Target, a SpoIIAA-like protein: MELYKDQNVVLRYDDERKELLQVWSGFVPAALFRVIIDISTEFIAKNNVDSLISDVTEQKVVSPDDAQYAASALPEMMQYGLKVMAFVIPKDVFTRLSLKKFSDFGRDKPIGYFNSLPEARQWIKVLLDTPVNKTSGEELP

Starting design, a 63-residue minibinder: MDFLELLKEFVEETDDKDDIEIVIYLLRFFLAVAKASADDEDIEEIEEEIEKLEKELEEKLKQ

The two are predicted to dock like this:
Amino acid sequence: MELYKDQNVVLRYDDERKELLQVWSGFVPAALFRVIIDISTEFIAKNNVDSLISDVTEQKVVSPDDAQYAASALPEMMQYGLKVMAFVIPKDVFTRLSLKKFSDFGRDKPIGYFNSLPEARQWIKVLLDTPVNKTSGEELP
Amino acid sequence: MDFLELLKEFVEETDDKDDIEIVIYLLRFFLAVAKASADDEDIEEIEEEIEKLEKELEEKLKQ
């Protein structure tokens, strides 16, 4: 289900996965960026959403203020029932950070970082399908 | 690992300003989650380092 679409962002919800997907492209105006974060937060508040994926592979710039706005929304989303979040990041960033052991960054938080959407979805599926743990995202089995 | 040393090495070794901006975005997201968890004693030091990186990036973009 497509919640929003223009040249800079696609916001989509997959009811089978209980997954909200943000796909960003180019230079996203600050007002639009914040509106999409607000729509995402309200959707999670009103629906049973398990996971959020933010694909930033084609995103050019995120200002410090916009980055903080988006990051501050995540605790609210989790209070509304969101269990896990993943970023899909540019290949060059992923590769360079893997060489610097970036995989440990945020490891004890319910946030994952991936080079592709399929890898992010696989990680989320493993976390959400762990029946003996009620807490998602702390450790992968 | 020393998180601040990782940040410094990444910025020094990376020529792509778009990649630096994405990393700064990820770091701010990590910091916001850490603040909400109330489990970090180094939050102020990490915030100061992110601000330094952002100023360096802004200066690079002006050149």

The site ran from the target's loop at V61 and V62, along the helix bearing P64 to M78, across strand residues M85, F87, I111 and Y113, to the helix bearing V93 to K100. Binder helix 2 lay across this largely nonpolar surface, while helix 1 met target R96, L97, K100 and F105. All structures and binding changes were computed rather than measured, reflecting how a structure prediction rated each variant's interface. Each trial modified the running best, initially the starting design, and its substitutions were kept only where stated.

In trial 1, Y25W and R28L decreased predicted affinity. On helix 2, Y25 had rested against target V62, A67 and F87, and R28 against A67. The variant could not be placed reliably on the target, so its contacts offered no explanation.

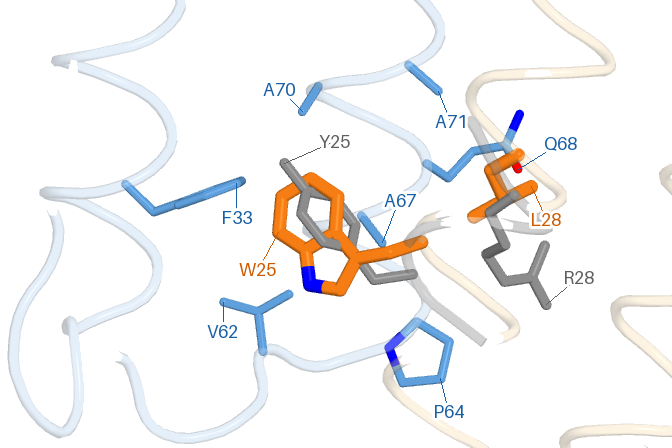
Y25W and R28L near target V62, A67 and Q68, with old side chains gray, new ones orange and target residues blue. Dashes in these pictures mark polar contacts in a single prediction; only those that persist from model to model count as bonds in the text.

Trial 2 combined T14V, Y25R, R28K and E54A, leaving predicted binding about the same. R25 kept the tyrosine's contacts and hydrogen-bonded to target Q59, while K28 bonded to target Q68. The loss of helix 1's salt bridges to target K100 may have offset these gains.

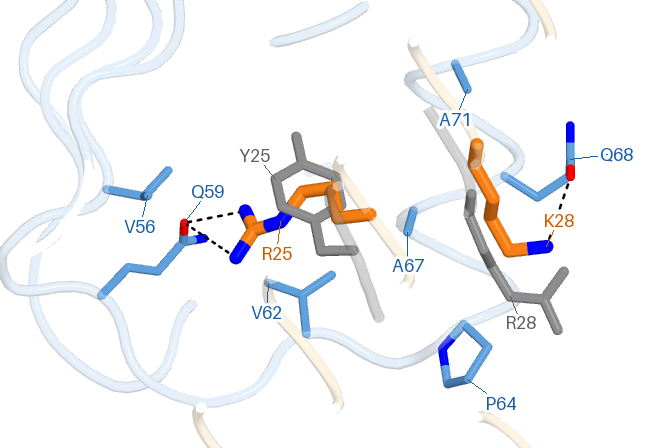
Y25R and R28K beside target Q59, A67 and Q68.

With E13D, I22L, L26E and A34V in trial 3, predicted binding was weaker, and no dependable binding mode emerged. L26 had sat against target F87, I89 and Y113. Burying a carboxylate there was plausibly costly, although L26E was not tested alone.

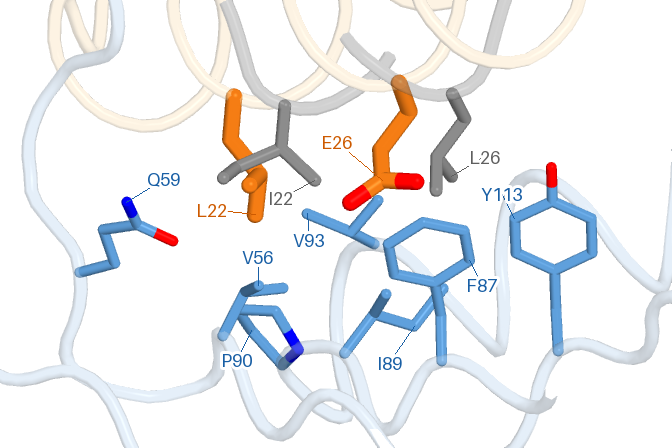
L26E and I22L near target F87, I89, P90 and Y113.

Trial 4 introduced M1E, E21N, L27I and F30Y with little effect on predicted affinity. N21 and Y30 hydrogen-bonded to the target backbone at V62 and I111, respectively, but position 27 lost its contact with target F105. The added bonds came with no net benefit.

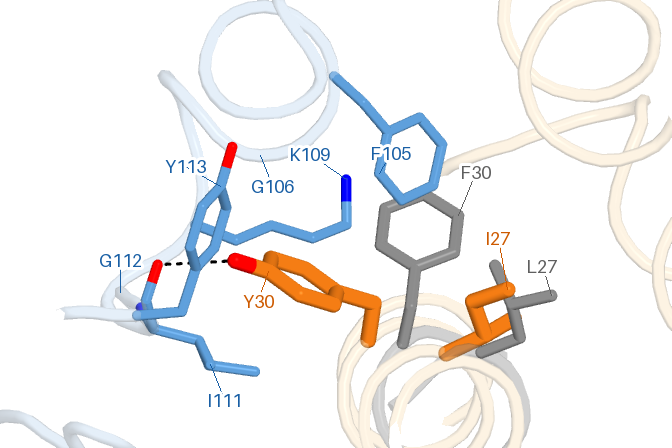
F30Y and L27I beside target F105, K109 and I111.

In trial 5, L6Q, F10L, E21Y and A34V left predicted affinity essentially unchanged. Y21 reached target P64 as well as V61. On helix 1, however, L10 retained target L97 but not R96, and the salt bridges to target K100 disappeared.

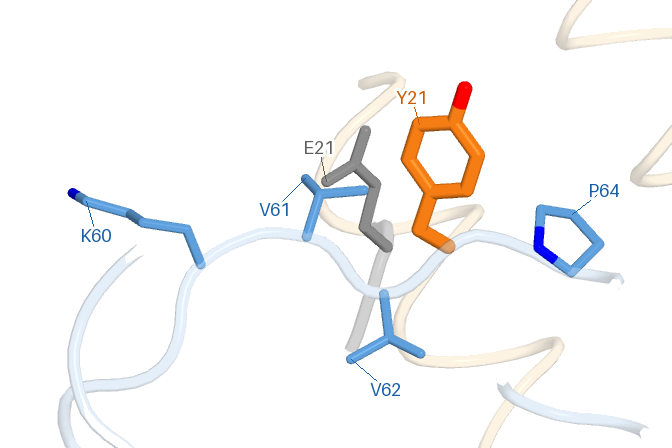
E21Y beside target V61 and P64.

Trial 6 brought M1P, E21Y, V33E and A36M, and predicted affinity increased. Where A36 had touched only target P75, the longer, flexible methionine also reached nonpolar L74 and M78. E33 gave up target L74 but gained P110 and a hydrogen bond to the I111 backbone. Either change could have helped, whereas Y21 simply stayed on target V61 and P1 made no lasting contact. This variant became the running best.

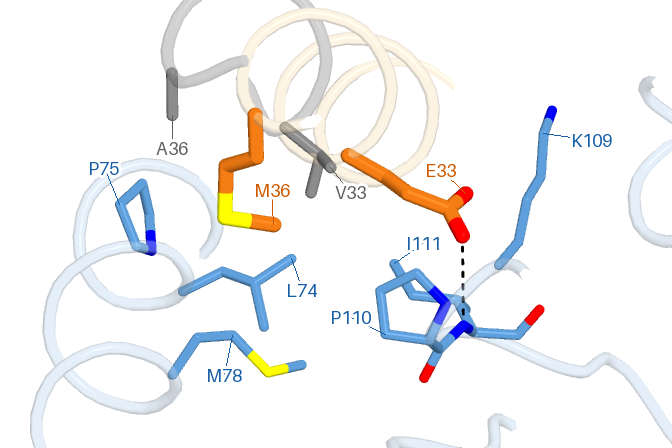
V33E and A36M near target L74, P75, M78 and I111.

F3L and F30I, in trial 7, made no appreciable difference to predicted binding. Both phenylalanines had lain against target F102 and F105, whereas their replacements only grazed the target. These aromatic contacts appeared dispensable here, perhaps because binder L6 picked up target L97 and K100.

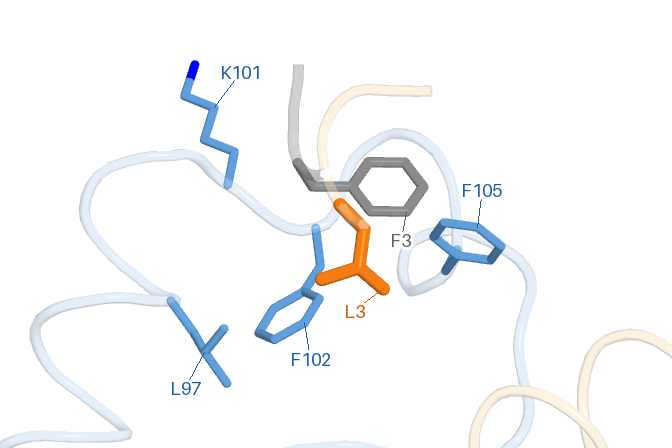
F3L near target L97, F102 and F105.

Trial 8 paired Y21R with F29L and gave weaker predicted binding, with no trustworthy placement of the binder. Y21 had contacted target V61, while F29 had filled a pocket formed by target A70, A71, L74, M85, F87 and I111. Leucine may have underfilled it, though the arginine could also have contributed.

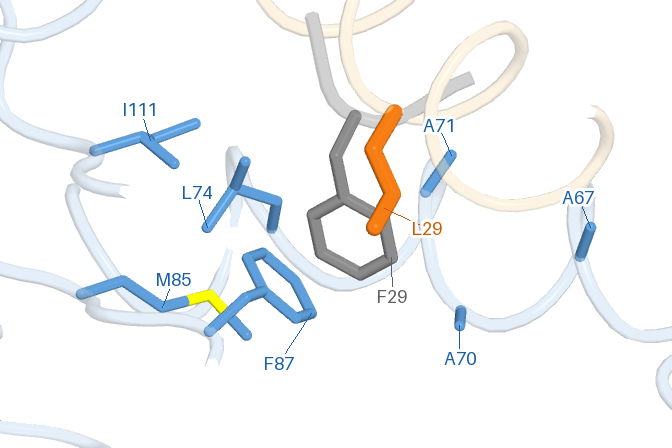
F29L among target A70, L74, M85, F87 and I111.

After F10Y and E13K in trial 9, predicted affinity held steady. Y10 kept target R96 and added L97, while the charge reversal at position 13 removed a salt bridge to R96. That ion pair seemed inessential.

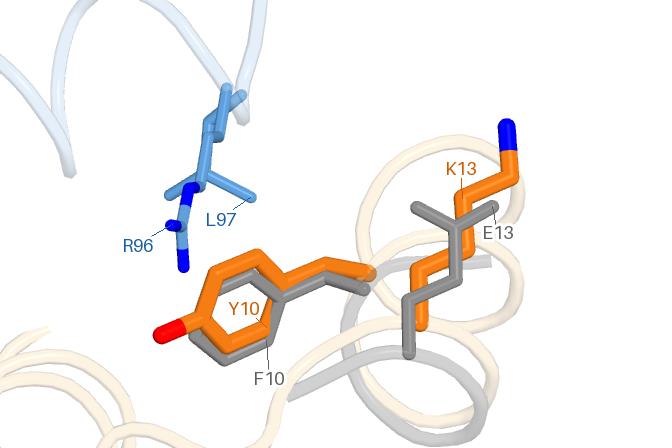
F10Y and E13K beside target R96 and L97.

In trial 10, L6V and R28Y increased predicted affinity greatly. Y28 lost the arginine's hydrogen bond to target Q68 but spanned P64, A67 and Q68, a surface whose proline and alanine suit a flat aromatic ring. V6 settled against target F102, whereas L6 had only brushed target S98. The binder also shifted, bringing its F3 to target Y113 and its Y21 to target P64, so neither substitution could be credited alone. Both were carried forward.

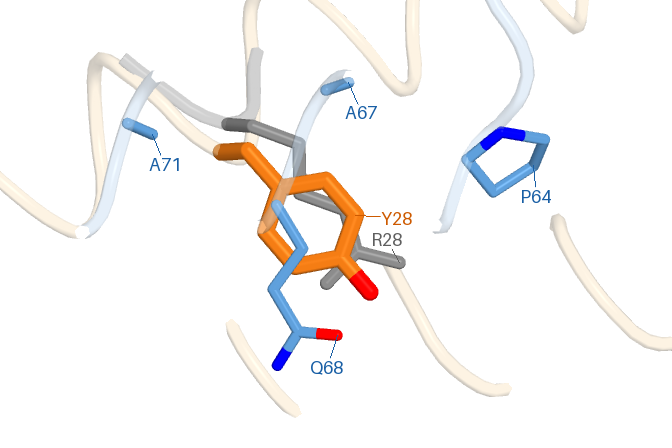
R28Y beside target P64, A67 and Q68.

Trial 11 comprised V6T, I22Y, L26Q and E54Q, and predicted binding was much weaker. Every position kept its partner, and Q26 even added a hydrogen bond to target Y113, so the contacts did not explain the loss. One possibility was the cost of stripping water from polar groups placed on a nonpolar surface.

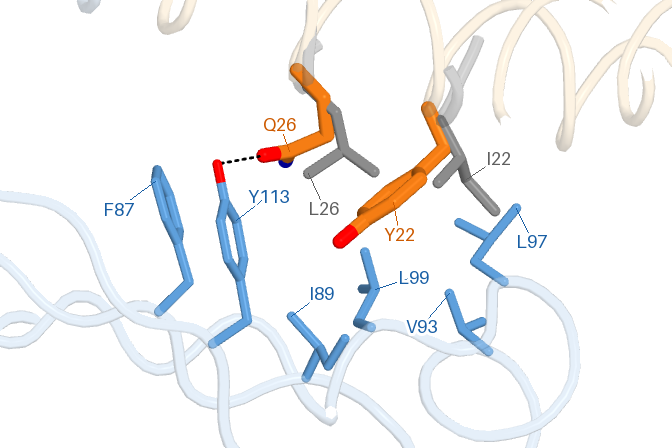
L26Q and I22Y near target F87, V93 and Y113.

With I24M and Y28M in trial 12, predicted affinity fell sharply. M24 stayed on target P64, but M28 lost it, as did binder Y21 when the binder moved. This suggested that aromatic coverage of the proline mattered.

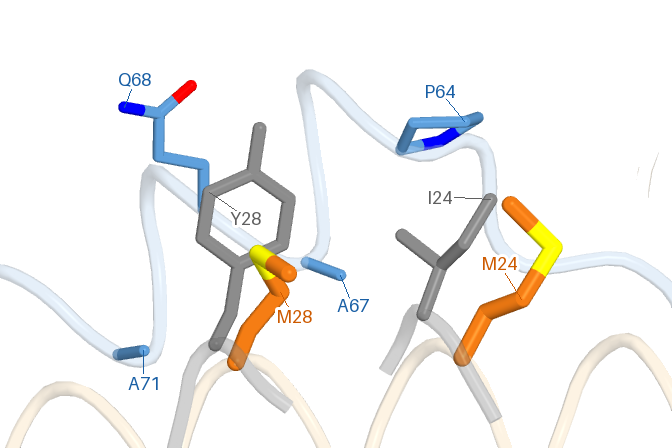
Y28M and I24M beside target P64, A67 and Q68.

Trial 13 tested P1F, F3L, Y21V and L57F, producing a large decrease in predicted affinity. L3 kept target F102 but lost L99 and Y113, and V21 lost target S63, while position 57 remained on target P64. F3L had been tolerated in trial 7, so either the other substitutions were responsible or F3 mattered more after the shift.

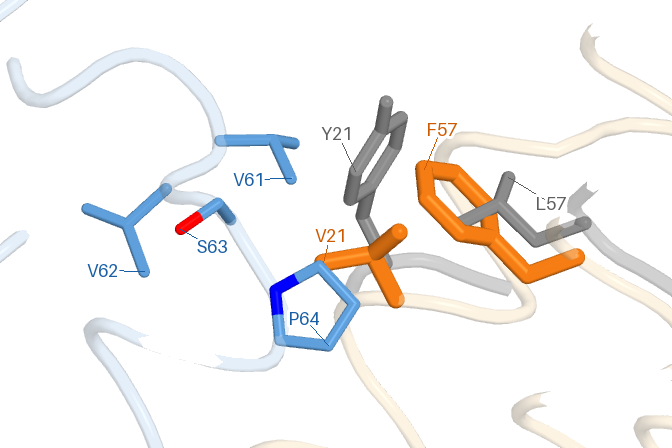
Y21V and L57F near target V61, S63 and P64.

V6W and Y21L made predicted binding far weaker in trial 14. The bulky W6 left target F102 for R96, L97 and K100, and binder F3 also lost F102. L21 no longer reached target S63. Both a rearranged helix 1 interface and the missing tyrosine ring were plausible causes.

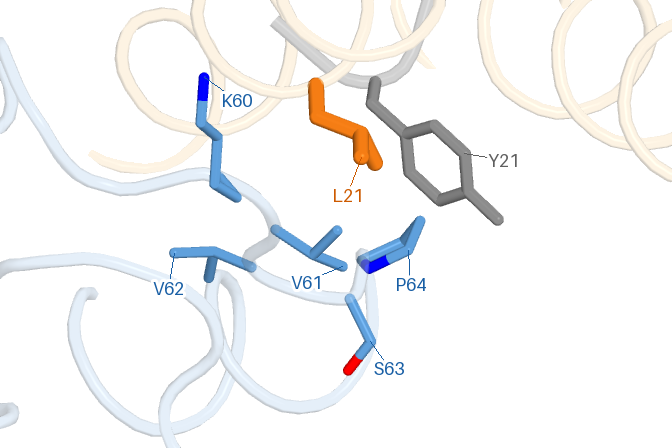
Y21L beside target V61, S63 and P64.

In trial 15, V6G, Y21W, I24V and L26A lowered predicted affinity steeply. W21 spread across the target loop from V56 to V62, but G6, lacking a side chain, lost target F102, and A26 offered target Y113 less surface. The binder shifted and E33 lost its backbone hydrogen bond. These losses may have outweighed the tryptophan's wider reach.

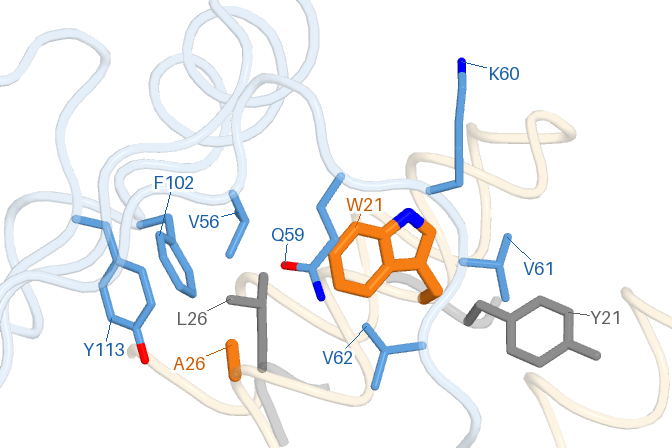
Y21W and L26A near target V56, V61, V62 and Y113.

Trial 16 joined F3Y with F29R, and predicted binding weakened greatly. R29 contacted target F87 and Y113 but abandoned the rest of the phenylalanine's pocket, consistent with a charge being unsuited to that nonpolar hollow. Y3, which retained only target F102, may have added to the loss.

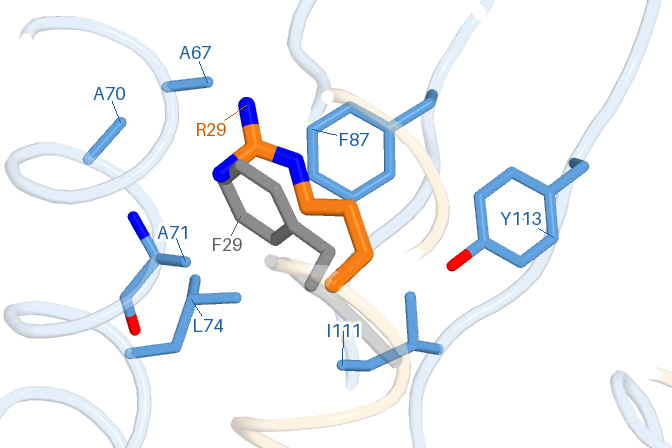
F29R among target A71, L74, F87 and Y113.

Following Y25R and Y28F in trial 17, predicted affinity was much lower. R25 left target V62 and reached F33, hydrogen-bonding to target S54 and Q59, while F28 kept the tyrosine's partners. Arginine at 25 had been tolerated in trial 2, so any penalty probably depended on its new surroundings. A role for the Y28 hydroxyl could not be excluded.

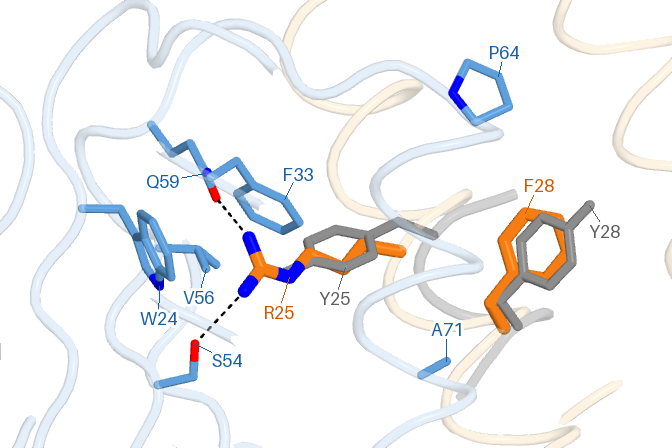
Y25R and Y28F near target F33, S54, Q59 and P64.

Trial 18 introduced D2S and F30H, and predicted binding was stronger. D2, in the N-terminal loop, had only skimmed target F102, and S2 made no persistent contact. F30 had by now lost steady contact with the target, and H30 gained none. The contacts left the gain unexplained, and both substitutions entered the running best.

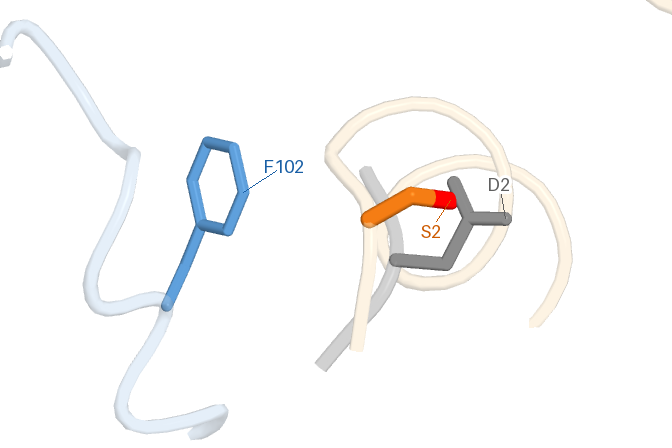
D2S near target F102.

In trial 19, D19Y, Y25F, Y28S and F29N decreased predicted affinity substantially. F25 exchanged target V62 and A67 for V56, S28 lost target P64 and A67, and N29 kept only target F87 from the pocket. New hydrogen bonds, from Y19 to target R96 and from N29 to target Y113, apparently could not replace the lost packing.

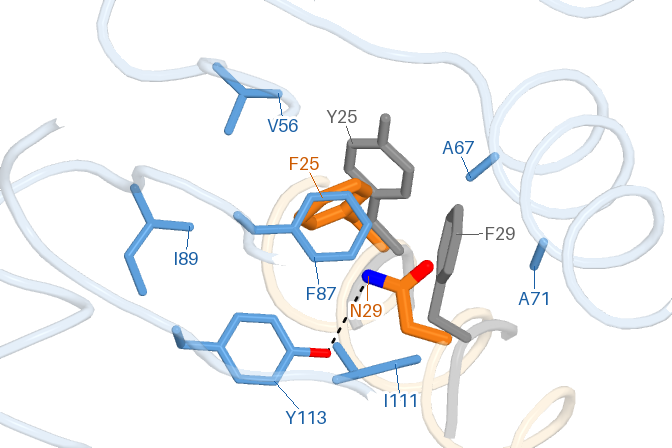
F29N and Y25F near target V56, A67, F87 and Y113.

The best design overall came from trial 18. It carried M1P, D2S, L6V, E21Y, R28Y, F30H, V33E and A36M, had a confidently modelled interface, and was predicted to bind far more strongly than the starting design.

Final sequence: PSFLEVLKEFVEETDDKDDIYIVIYLLYFHLAEAKMSADDEDIEEIEEEIEKLEKELEEKLKQ

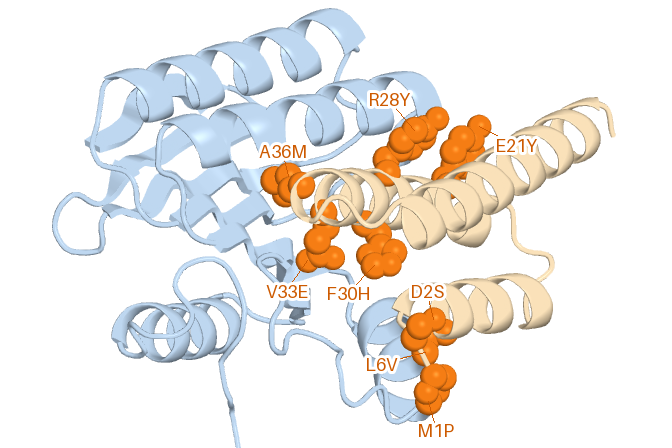
The final complex, with the target pale blue, the binder pale orange and side chains that differ from the start as orange spheres.

The predictions favored a binder whose helix 2 presented a broad aromatic and aliphatic face, although the grouped substitutions left each position's preference an inference. At the centre, phenylalanine at 29 filled the pocket around target L74, M85, F87 and I111, and leucine at 26 met target Y113. Tyrosines at 21, 25 and 28 covered the target from V61 to Q68, with Y21 and Y28 sharing target P64. Farther along, the favored design placed glutamate at 33 against target K109 to I111, and a long nonpolar methionine at 36 against target L74, P75 and M78. On helix 1, phenylalanine at 3 and a compact valine at 6 engaged target F102, while positions 10 and 13, like 30 on helix 2, accepted varied side chains.

The predictions disfavored variants with charged, polar or smaller residues at 26 and 29, replacements for the established tyrosines, or glycine, threonine or tryptophan at 6. Extra hydrogen bonds and peripheral salt bridges were generally a poor exchange for close nonpolar packing.